Target, a chitin-binding type-3 domain-containing protein (possibly one domain of it): MELSQDLQNKINAVAVTSQINKLLIKVALAILTGQPYDDIKTEYESKLAAVDDTVALCMPDYFPAWDGNGVAYEVGQRVVYDNVLYKVITAHTSQATWTPVDAPSLFAKVLTSDDGTPLPWEQPDSTNPYMKGDKVLYNGKVYESLIDNNVWAPDAYPAGWKEIGDAET

Starting design, a 77-residue minibinder: MSEAERERLARRAARRARRAEKYKTLSPRQRIRREQIDLLFDMAEDLAEERRRGIRPTLSDEEIIEALPIITGLLLA

Predicted starting complex, target first:
Amino acid sequence: MELSQDLQNKINAVAVTSQINKLLIKVALAILTGQPYDDIKTEYESKLAAVDDTVALCMPDYFPAWDGNGVAYEVGQRVVYDNVLYKVITAHTSQATWTPVDAPSLFAKVLTSDDGTPLPWEQPDSTNPYMKGDKVLYNGKVYESLIDNNVWAPDAYPAGWKEIGDAET
Amino acid sequence: MSEAERERLARRAARRARRAEKYKTLSPRQRIRREQIDLLFDMAEDLAEERRRGIRPTLSDEEIIEALPIITGLLLA
């Protein structure tokens, strides 16, 4: 019996978080014994940066909230902003106005799949609307945008979307 | 409890409160884990900063009481 890709991603997340939990225990032991923790922190951050995107979506509690107050972000780091996981795509020092939503040259949403499975519809703003041909999952169905600059949900503006099937094959 | 310890604990509580709003979509178990991670790194960095300033840090009883359940939870996970 083969495992589904979703279940395999969750199993991989258990393995990765188990390794990371060992590092967290080392942090706690360093605190209790008065030892430096810098090498442990470096290994922890390195392991988080190496997590695959599909696995990272199964373990969002391991990633920090976006911080706009002068954080030195490196490519591949993930942050949570407005309940969405983002990945740093351009190294930079953060500023309060360069949010993951407002700075698409600096951050990309972490996608759920590369196999063409549509992502759930999410309310866009004026900087990241859906474009003609984009596909979304909404209420268990797949829709394709019929217009550029589409900021509406399929049920809010049905004329701007074409239902092309159910979410399963 | 020293004044430095009291100030450290107060800063940590304030950070915890501000972070709680950022992770509302997490399940209760995930929120507990996120809070544990944030607490550990806050404690570690606070003590490391005191060392860099030449202050000899000591754990308060409150900090030991907070840290021990985290270790147990991580071992049982």
């Amino acid at each position: 019996m083969e495992l589904s890709q979703d279940l395999q991603n969750k199993i991989n997340a258990v393995a990765v978080t188990s390794q990371i939990n060992k590092l967290l225990i080392k942090v706690a032991l360093a605190i209790l014994t008065g030892q430096p923790y810098d090498d442990i922190k470096t290994e922890y951050e390195s392991k988080l940066a190496a997590v695959d995107d599909t696995v990272a979506l199964c373990m969002p509690d391991y990633f920090p909230a976006w911080d706009g107050n002068g954080v030195a972000y490196e490519v591949g780091q993930r942050v949570v902003y407005d309940n969405v996981l983002y990945k740093v795509i351009t190294a930079h020092t953060s500023q309060a106005t360069w949010t993951p939503v407002d700075a698409p040259s600096l951050f990309a949403k972490v996608l759920t799949s590369d196999d063409g499975t549509p992502l759930p519809w999410e309310q866009p703003d004026s900087t990241n609307p859906y474009m003609k041909g984009d596909k979304v999952l909404y209420n268990g169905k797949v829709y394709e945008s019929l217009i550029d600059n589409n900021v509406w949900a399929p049920d809010a503006y049905p004329a701007g979307w074409k239902e092309i099937g159910d979410a399963e094959t | 409890m020293s004044e430095a310890e009291r100030e450290r604990l107060a800063r940590r509580a304030a950070r915890r409160a501000r972070r709680a709003e950022k992770y509302k979509t997490l399940s209760p178990r995930q929120r507990i884990r996120r809070e544990q991670i944030d607490l550990l790194f806050d404690m570690a960095e606070d003590l490391a900063e005191e060392r860099r300033r030449g202050i000899r840090p000591t754990l308060s009883d409150e900090e030991i009481i907070e840290a021990l359940p985290i270790i147990t939870g991580l071992l049982l996970a």

The site centers on a target helix displaying the hydrophobic residues Leu24, Ile25, Val27, Ala28, Ile31 and Leu32, with Asn21, Tyr37 and the stretch from Pro60 to Ala65 around it. The binder lays its second and third helices across this surface, while the end of its first helix lies near target Ala65 and Asn83. All structures are computed, and every verdict on binding is a prediction from the modeled interface, not a measurement. Each candidate is compared with the parent, the best design up to that point.

## Candidate 1

Leu75Arg is predicted to be deleterious. On the binder's third helix, both side chains pack against target Ile25, while binder Leu26 loses its contact with target Asp61. Arginine may be a poorer partner for isoleucine in this parent, but the contacts give no clear cause.

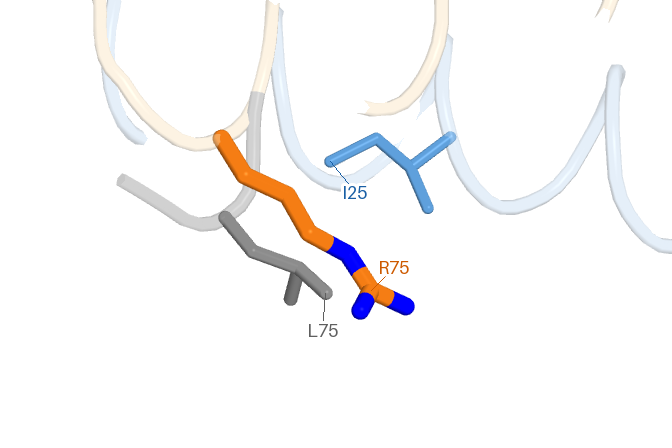
Leu75Arg beside target Ile25, with the old side chain in gray, the new one in orange and target residues in blue. In every panel, a dashed line is a polar contact in that particular model; the text counts only contacts that most of the models share.

## Candidate 2

With Arg51Leu, predicted binding is greatly reduced. The arginine, on the second helix, only grazes target Gly34 and Gln35, and leucine grazes just Gly34. Farther away, binder Tyr23 lets go of target Ala65 and binder Lys22 forms a salt bridge with target Asp67. These shifts do not readily explain so large a loss.

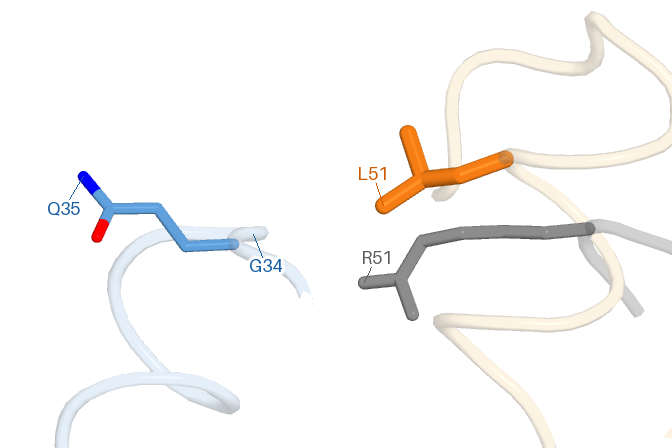
Arg51Leu with target Gly34 and Gln35.

## Candidate 3

Leu74Gln makes the design less likely to bind, by the model. This third-helix leucine packs against target Asn21, Leu24 and Ile25, whereas glutamine finds no lasting contact. The binder shifts, and its Leu75 leaves target Ile25. A polar amide probably cannot replace leucine on this largely nonpolar patch.

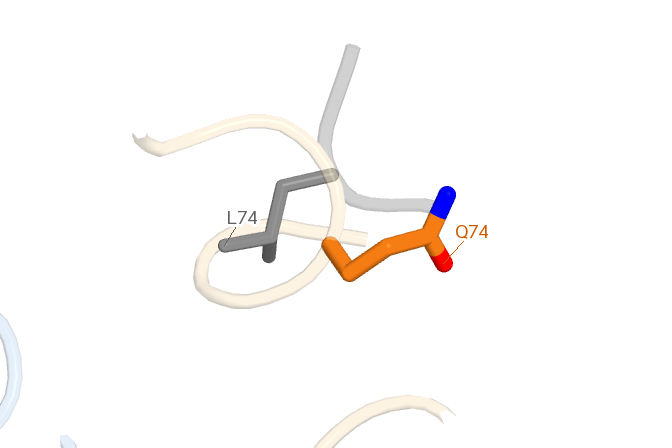
Leu74Gln, with the old binder superposed on the new pose and no target residue close enough to draw.

## Candidate 4

Phe41Gln/Ile71Val is predicted to be strongly deleterious. In the parent, second-helix Phe41 nestles among target Leu24, Val27, Tyr37, Lys41 and Tyr44, and third-helix Ile71 rests on target Ala28. The model cannot place the mutant reliably. Losing the aromatic ring is a plausible cause, but Ile71 also shrinks, and the effects cannot be separated.

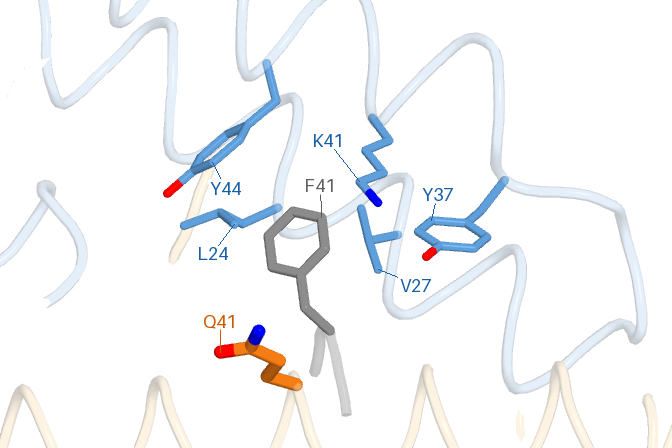
Phe41Gln overlaid on the parent's pose, with target Leu24, Val27, Tyr37, Lys41 and Tyr44.

## Candidate 5

Predicted binding falls sharply with Ala48Val. The alanine, on the second helix, just brushes target Tyr37, and with valine no dependable binding mode emerges. Valine is bulkier and, being branched at the beta carbon, less suited to a helix, so crowding or a destabilized helix could be responsible.

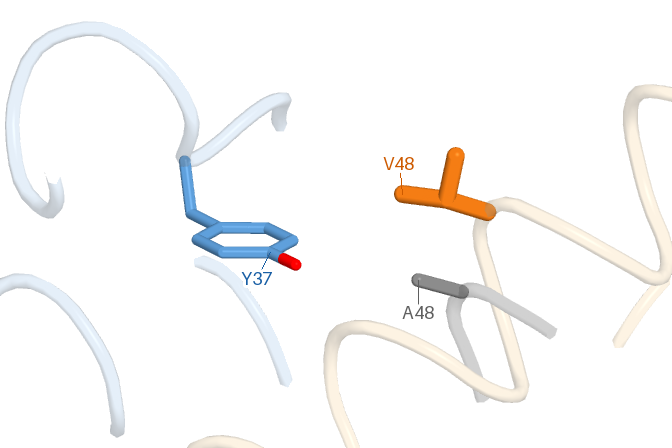
Ala48Val next to target Tyr37.

## Candidate 6

Ala44Ile/Leu74Ile is much less likely to bind, by the model. Binder Ala44, on the second helix, fits against target Ile31 and Tyr37, and Leu74 covers target Asn21, Leu24 and Ile25. The mutant's placement is uncertain. Both positions stay hydrophobic, which points to shape, whether added bulk at 44 or altered branching at 74.

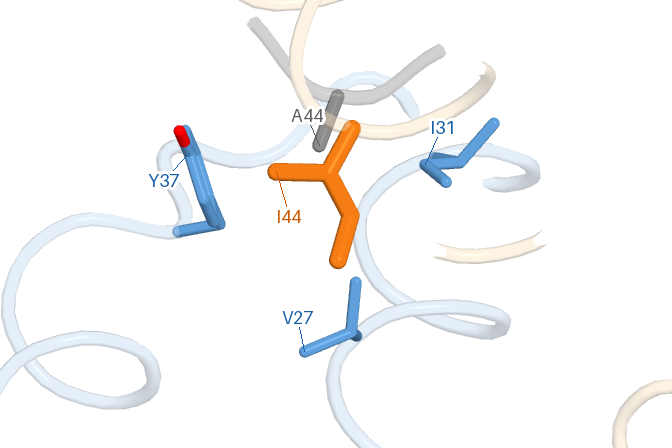
Ala44Ile overlaid on the parent's pose, with target Val27, Ile31 and Tyr37.

## Candidate 7

For Leu47Ile/Leu59Ile, predicted binding is reduced. Second-helix position 47 goes from skimming target Ile31 to packing against it, and loop position 59 stays on target Ile31 and Leu32. Elsewhere, binder Tyr23 and Thr25 lose contacts with target Ala65 and Asn83, respectively, while binder Lys22 pairs with target Asp67. The added local packing does not pay off, and neither mutation can be singled out.

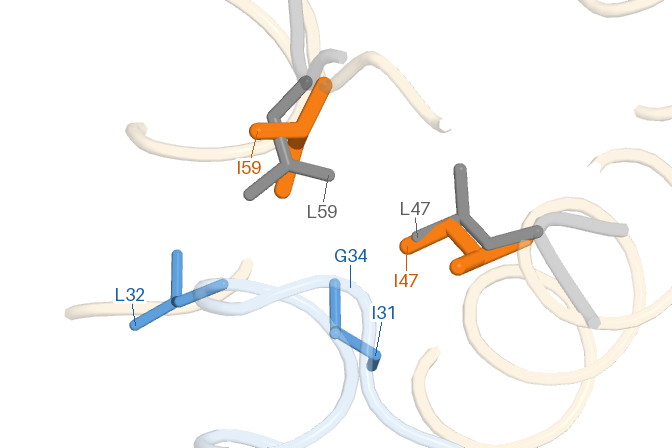
Leu47Ile/Leu59Ile with target Ile31, Leu32 and Gly34, the old binder superposed on the new pose.

## Candidate 8

Ile65Ala is predicted to be beneficial, and this candidate becomes the parent. Neither residue at this third-helix position touches the target consistently, so contacts do not explain the gain. Alanine favors helices and may help the binder hold its shape.

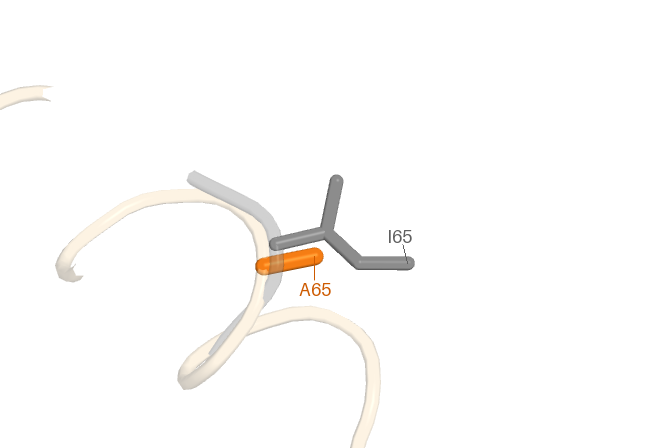
Ile65Ala, with no target residue close enough to draw.

## Candidate 9

Asp38Tyr greatly reduces predicted binding. The aspartate, on the second helix, has no regular partner on the target, yet the mutant cannot be positioned with confidence. This parent seems to accommodate the swap of a small acid for a large ring poorly, for reasons the contacts do not reveal.

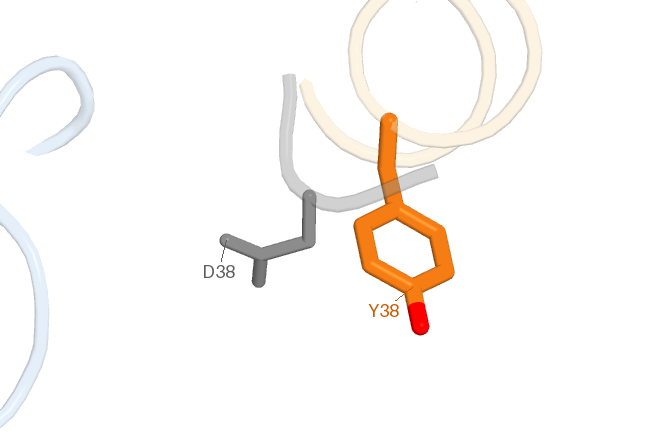
Asp38Tyr overlaid on the parent's pose, with no target residue close enough to draw.

## Candidate 10

With Gly73Asp/Ala77Ser, predicted binding is improved, and both mutations carry forward. Third-helix position 73 stays clear of the target, and the terminal residue 77 only grazes target Asn21, before and after. Replacing a flexible glycine may steady the helix, but neither mutation is tested alone.

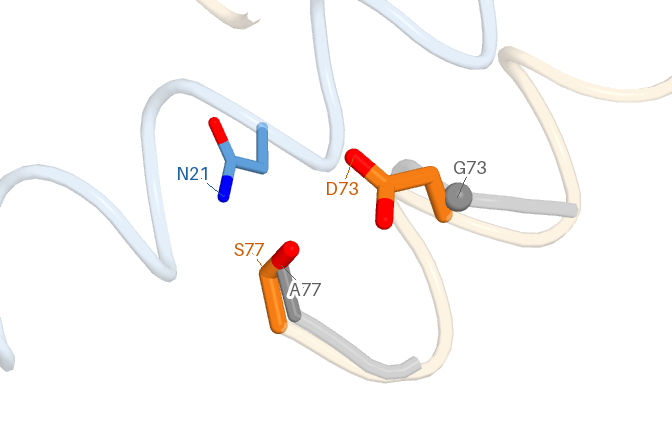
Gly73Asp/Ala77Ser with target Asn21.

## Candidate 11

Arg33Trp/Leu74Glu is predicted to be highly deleterious. The parent's second-helix Arg33 hydrogen-bonds to target Asn21 and Tyr62 and packs on the latter, while Leu74 sits on target Asn21, Leu24 and Ile25. No reliable complex is found for the mutant. Tryptophan lacks arginine's flexible hydrogen-bonding reach, and glutamate brings charge to a mostly nonpolar patch, so either could be costly.

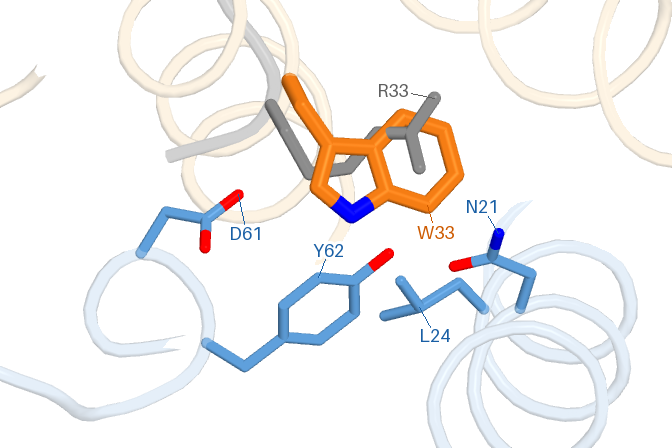
Arg33Trp overlaid on the parent's pose, with target Asn21, Leu24, Asp61 and Tyr62.

## Candidate 12

Leu26Phe is predicted to be neutral, so the parent stands. In the loop after the first helix, phenylalanine keeps leucine's contacts with target Pro60 and Asp61 and also reaches Val80. Meanwhile binder Tyr23 loses its packing on Val80 and its hydrogen bond to the target Phe63 backbone. The gains and losses may simply cancel.

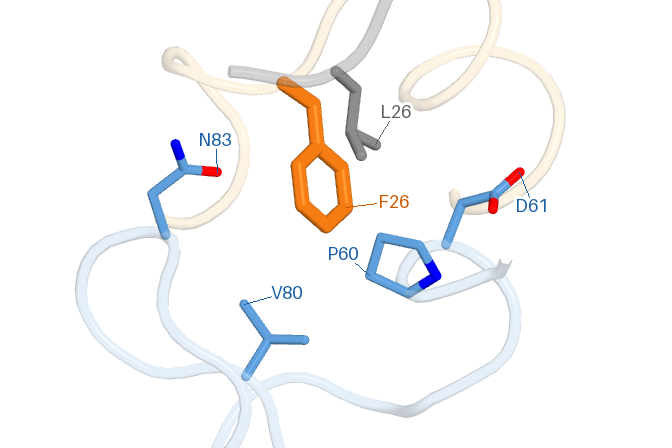
Leu26Phe with target Pro60, Asp61, Val80 and Asn83.

## Candidate 13

By the model, Leu74Tyr is far less likely to bind. Tyrosine still packs against target Asn21, Leu24 and Ile25, while the distant binder Tyr23 loses its hold on target Phe63 and Ala65. Touching the same residues need not mean fitting them as well. Taken with the other substitutions here, this suggests that both leucine's shape and its nonpolar character matter.

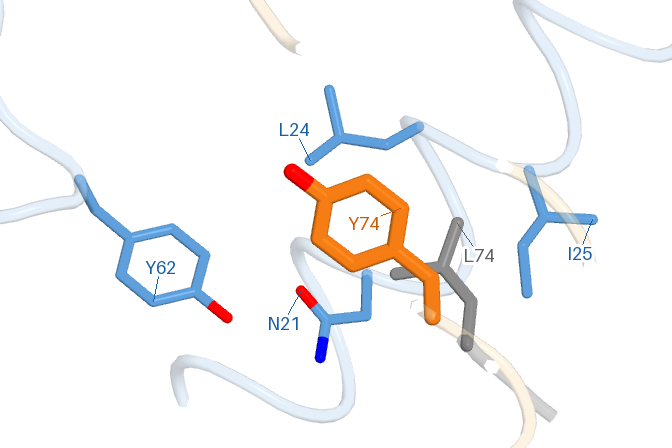
Leu74Tyr with target Asn21, Leu24, Ile25 and Tyr62.

## Candidate 14

Leu39Tyr/Leu75Arg is more likely to bind, by the model, and becomes the parent. Second-helix position 39 makes no sustained target contact with either side chain, and Arg75 packs on target Ile25 as leucine does. Binder Tyr23 again loses its bonds to target Phe63 and Ala65, so these appear dispensable. The contacts do not account for the gain. Leu75Arg alone is predicted to harm the starting design, but the parent has since changed, so Tyr39 cannot be given sole credit.

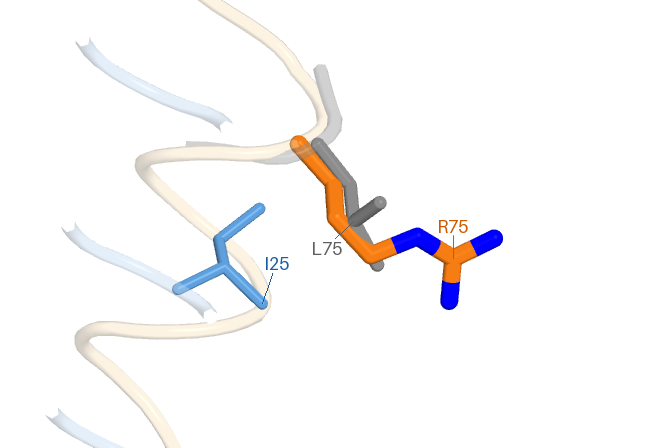
Leu75Arg beside target Ile25.

## Candidate 15

Predicted binding is reduced by Leu47Val. In this parent Leu47 packs on target Ile31, a contact the shorter valine fails to hold. Binder Leu68 and Ile71 also come off target Leu32 and Leu29, respectively, although binder Arg51 gains a hydrogen bond to the target Gly34 backbone. Both candidates with a beta-branched residue at 47 fare worse, hinting that leucine suits this helical position better.

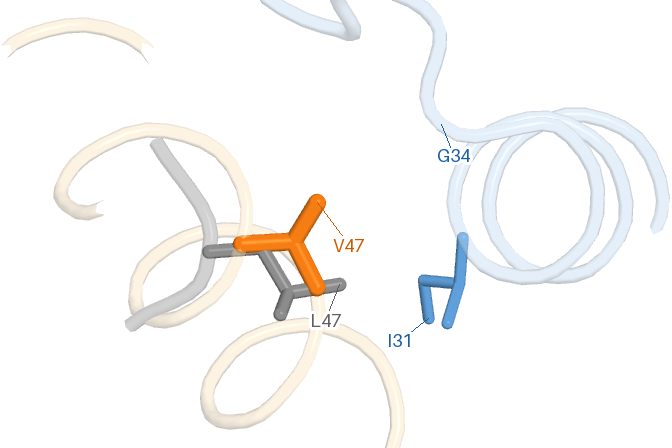
Leu47Val with target Ile31 and Gly34.

## Candidate 16

Leu26Phe/Asp38Tyr is predicted to be deleterious. Neither position engages the target steadily in this parent. Phe26 now packs on target Val80, and Tyr38 packs on target Pro64 and hydrogen-bonds to the Ala65 backbone. However, binder Arg34 trades its backbone partner from target Asp61 to Pro60, and binder Lys22 and Leu68 leave target Ala65 and Leu32, respectively. The new contacts may come at the expense of existing ones. Earlier single mutations cast suspicion on Tyr38, though in different parents.

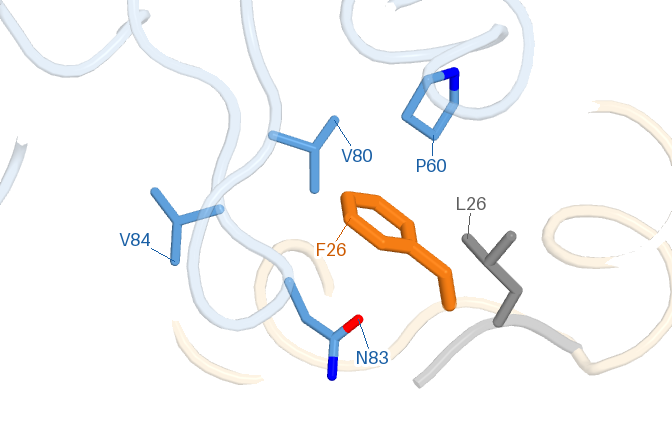
Leu26Phe with target Pro60, Val80, Asn83 and Val84.

## The resulting design

The best design overall is candidate 14: MSEAERERLARRAARRARRAEKYKTLSPRQRIRREQIDYLFDMAEDLAEERRRGIRPTLSDEEIAEALPIITDLRLS

It carries Leu39Tyr/Ile65Ala/Gly73Asp/Leu75Arg/Ala77Ser, has a confidently modeled interface, and is predicted to bind far better than the start. Of the mutated residues, only Arg75 packs on the target, so the gain may be largely indirect.

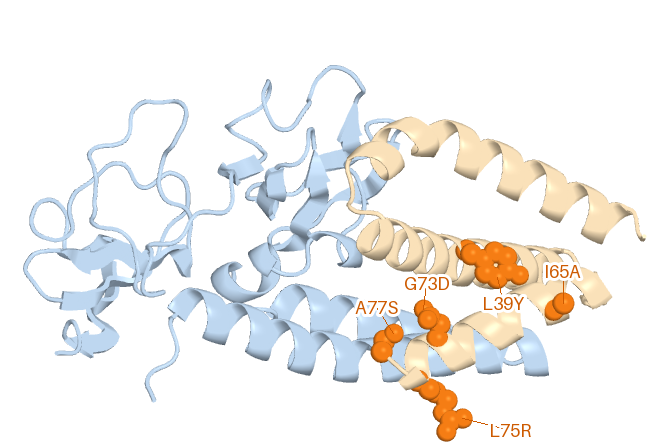
The final complex, with the target in pale blue, the binder in pale orange and side chains that differ from the start as orange spheres.

## What the target favors

The predictions favor a closely fitted hydrophobic face along the target's Leu24 to Leu32 stretch. On the binder, that means keeping an aromatic Phe41 among target Leu24, Val27, Tyr37 and Tyr44, leucine at 74 against target Leu24 and Ile25, leucine at 47 on target Ile31, and small alanines at 44 and 48 beside target Tyr37. The evidence for 41 and 44 comes only from paired mutations. Binder Ile37, Leu40, Met43, Leu59, Ile64, Ala67, Leu68 and Ile71 complete the nonpolar face.

At the rim, the best model uses long polar side chains: binder Arg33 bonds to target Asn21 and Tyr62, Arg34 to the backbone of target Asp61 and Phe63, and Glu45 to target Tyr37. Of these, only Arg33 is varied, and never alone.

The predictions disfavor polar or aromatic replacements at 74, beta-branched residues at 47 and 48, leucine in place of Arg51, and tyrosine at 38. Arginine at 75 is favored only in the later background, together with Tyr39. Extra contacts alone are a poor guide, and every predicted gain includes a mutation outside the contact surface, at 39, 65 or 73, which makes such positions worth exploring while the core stays intact.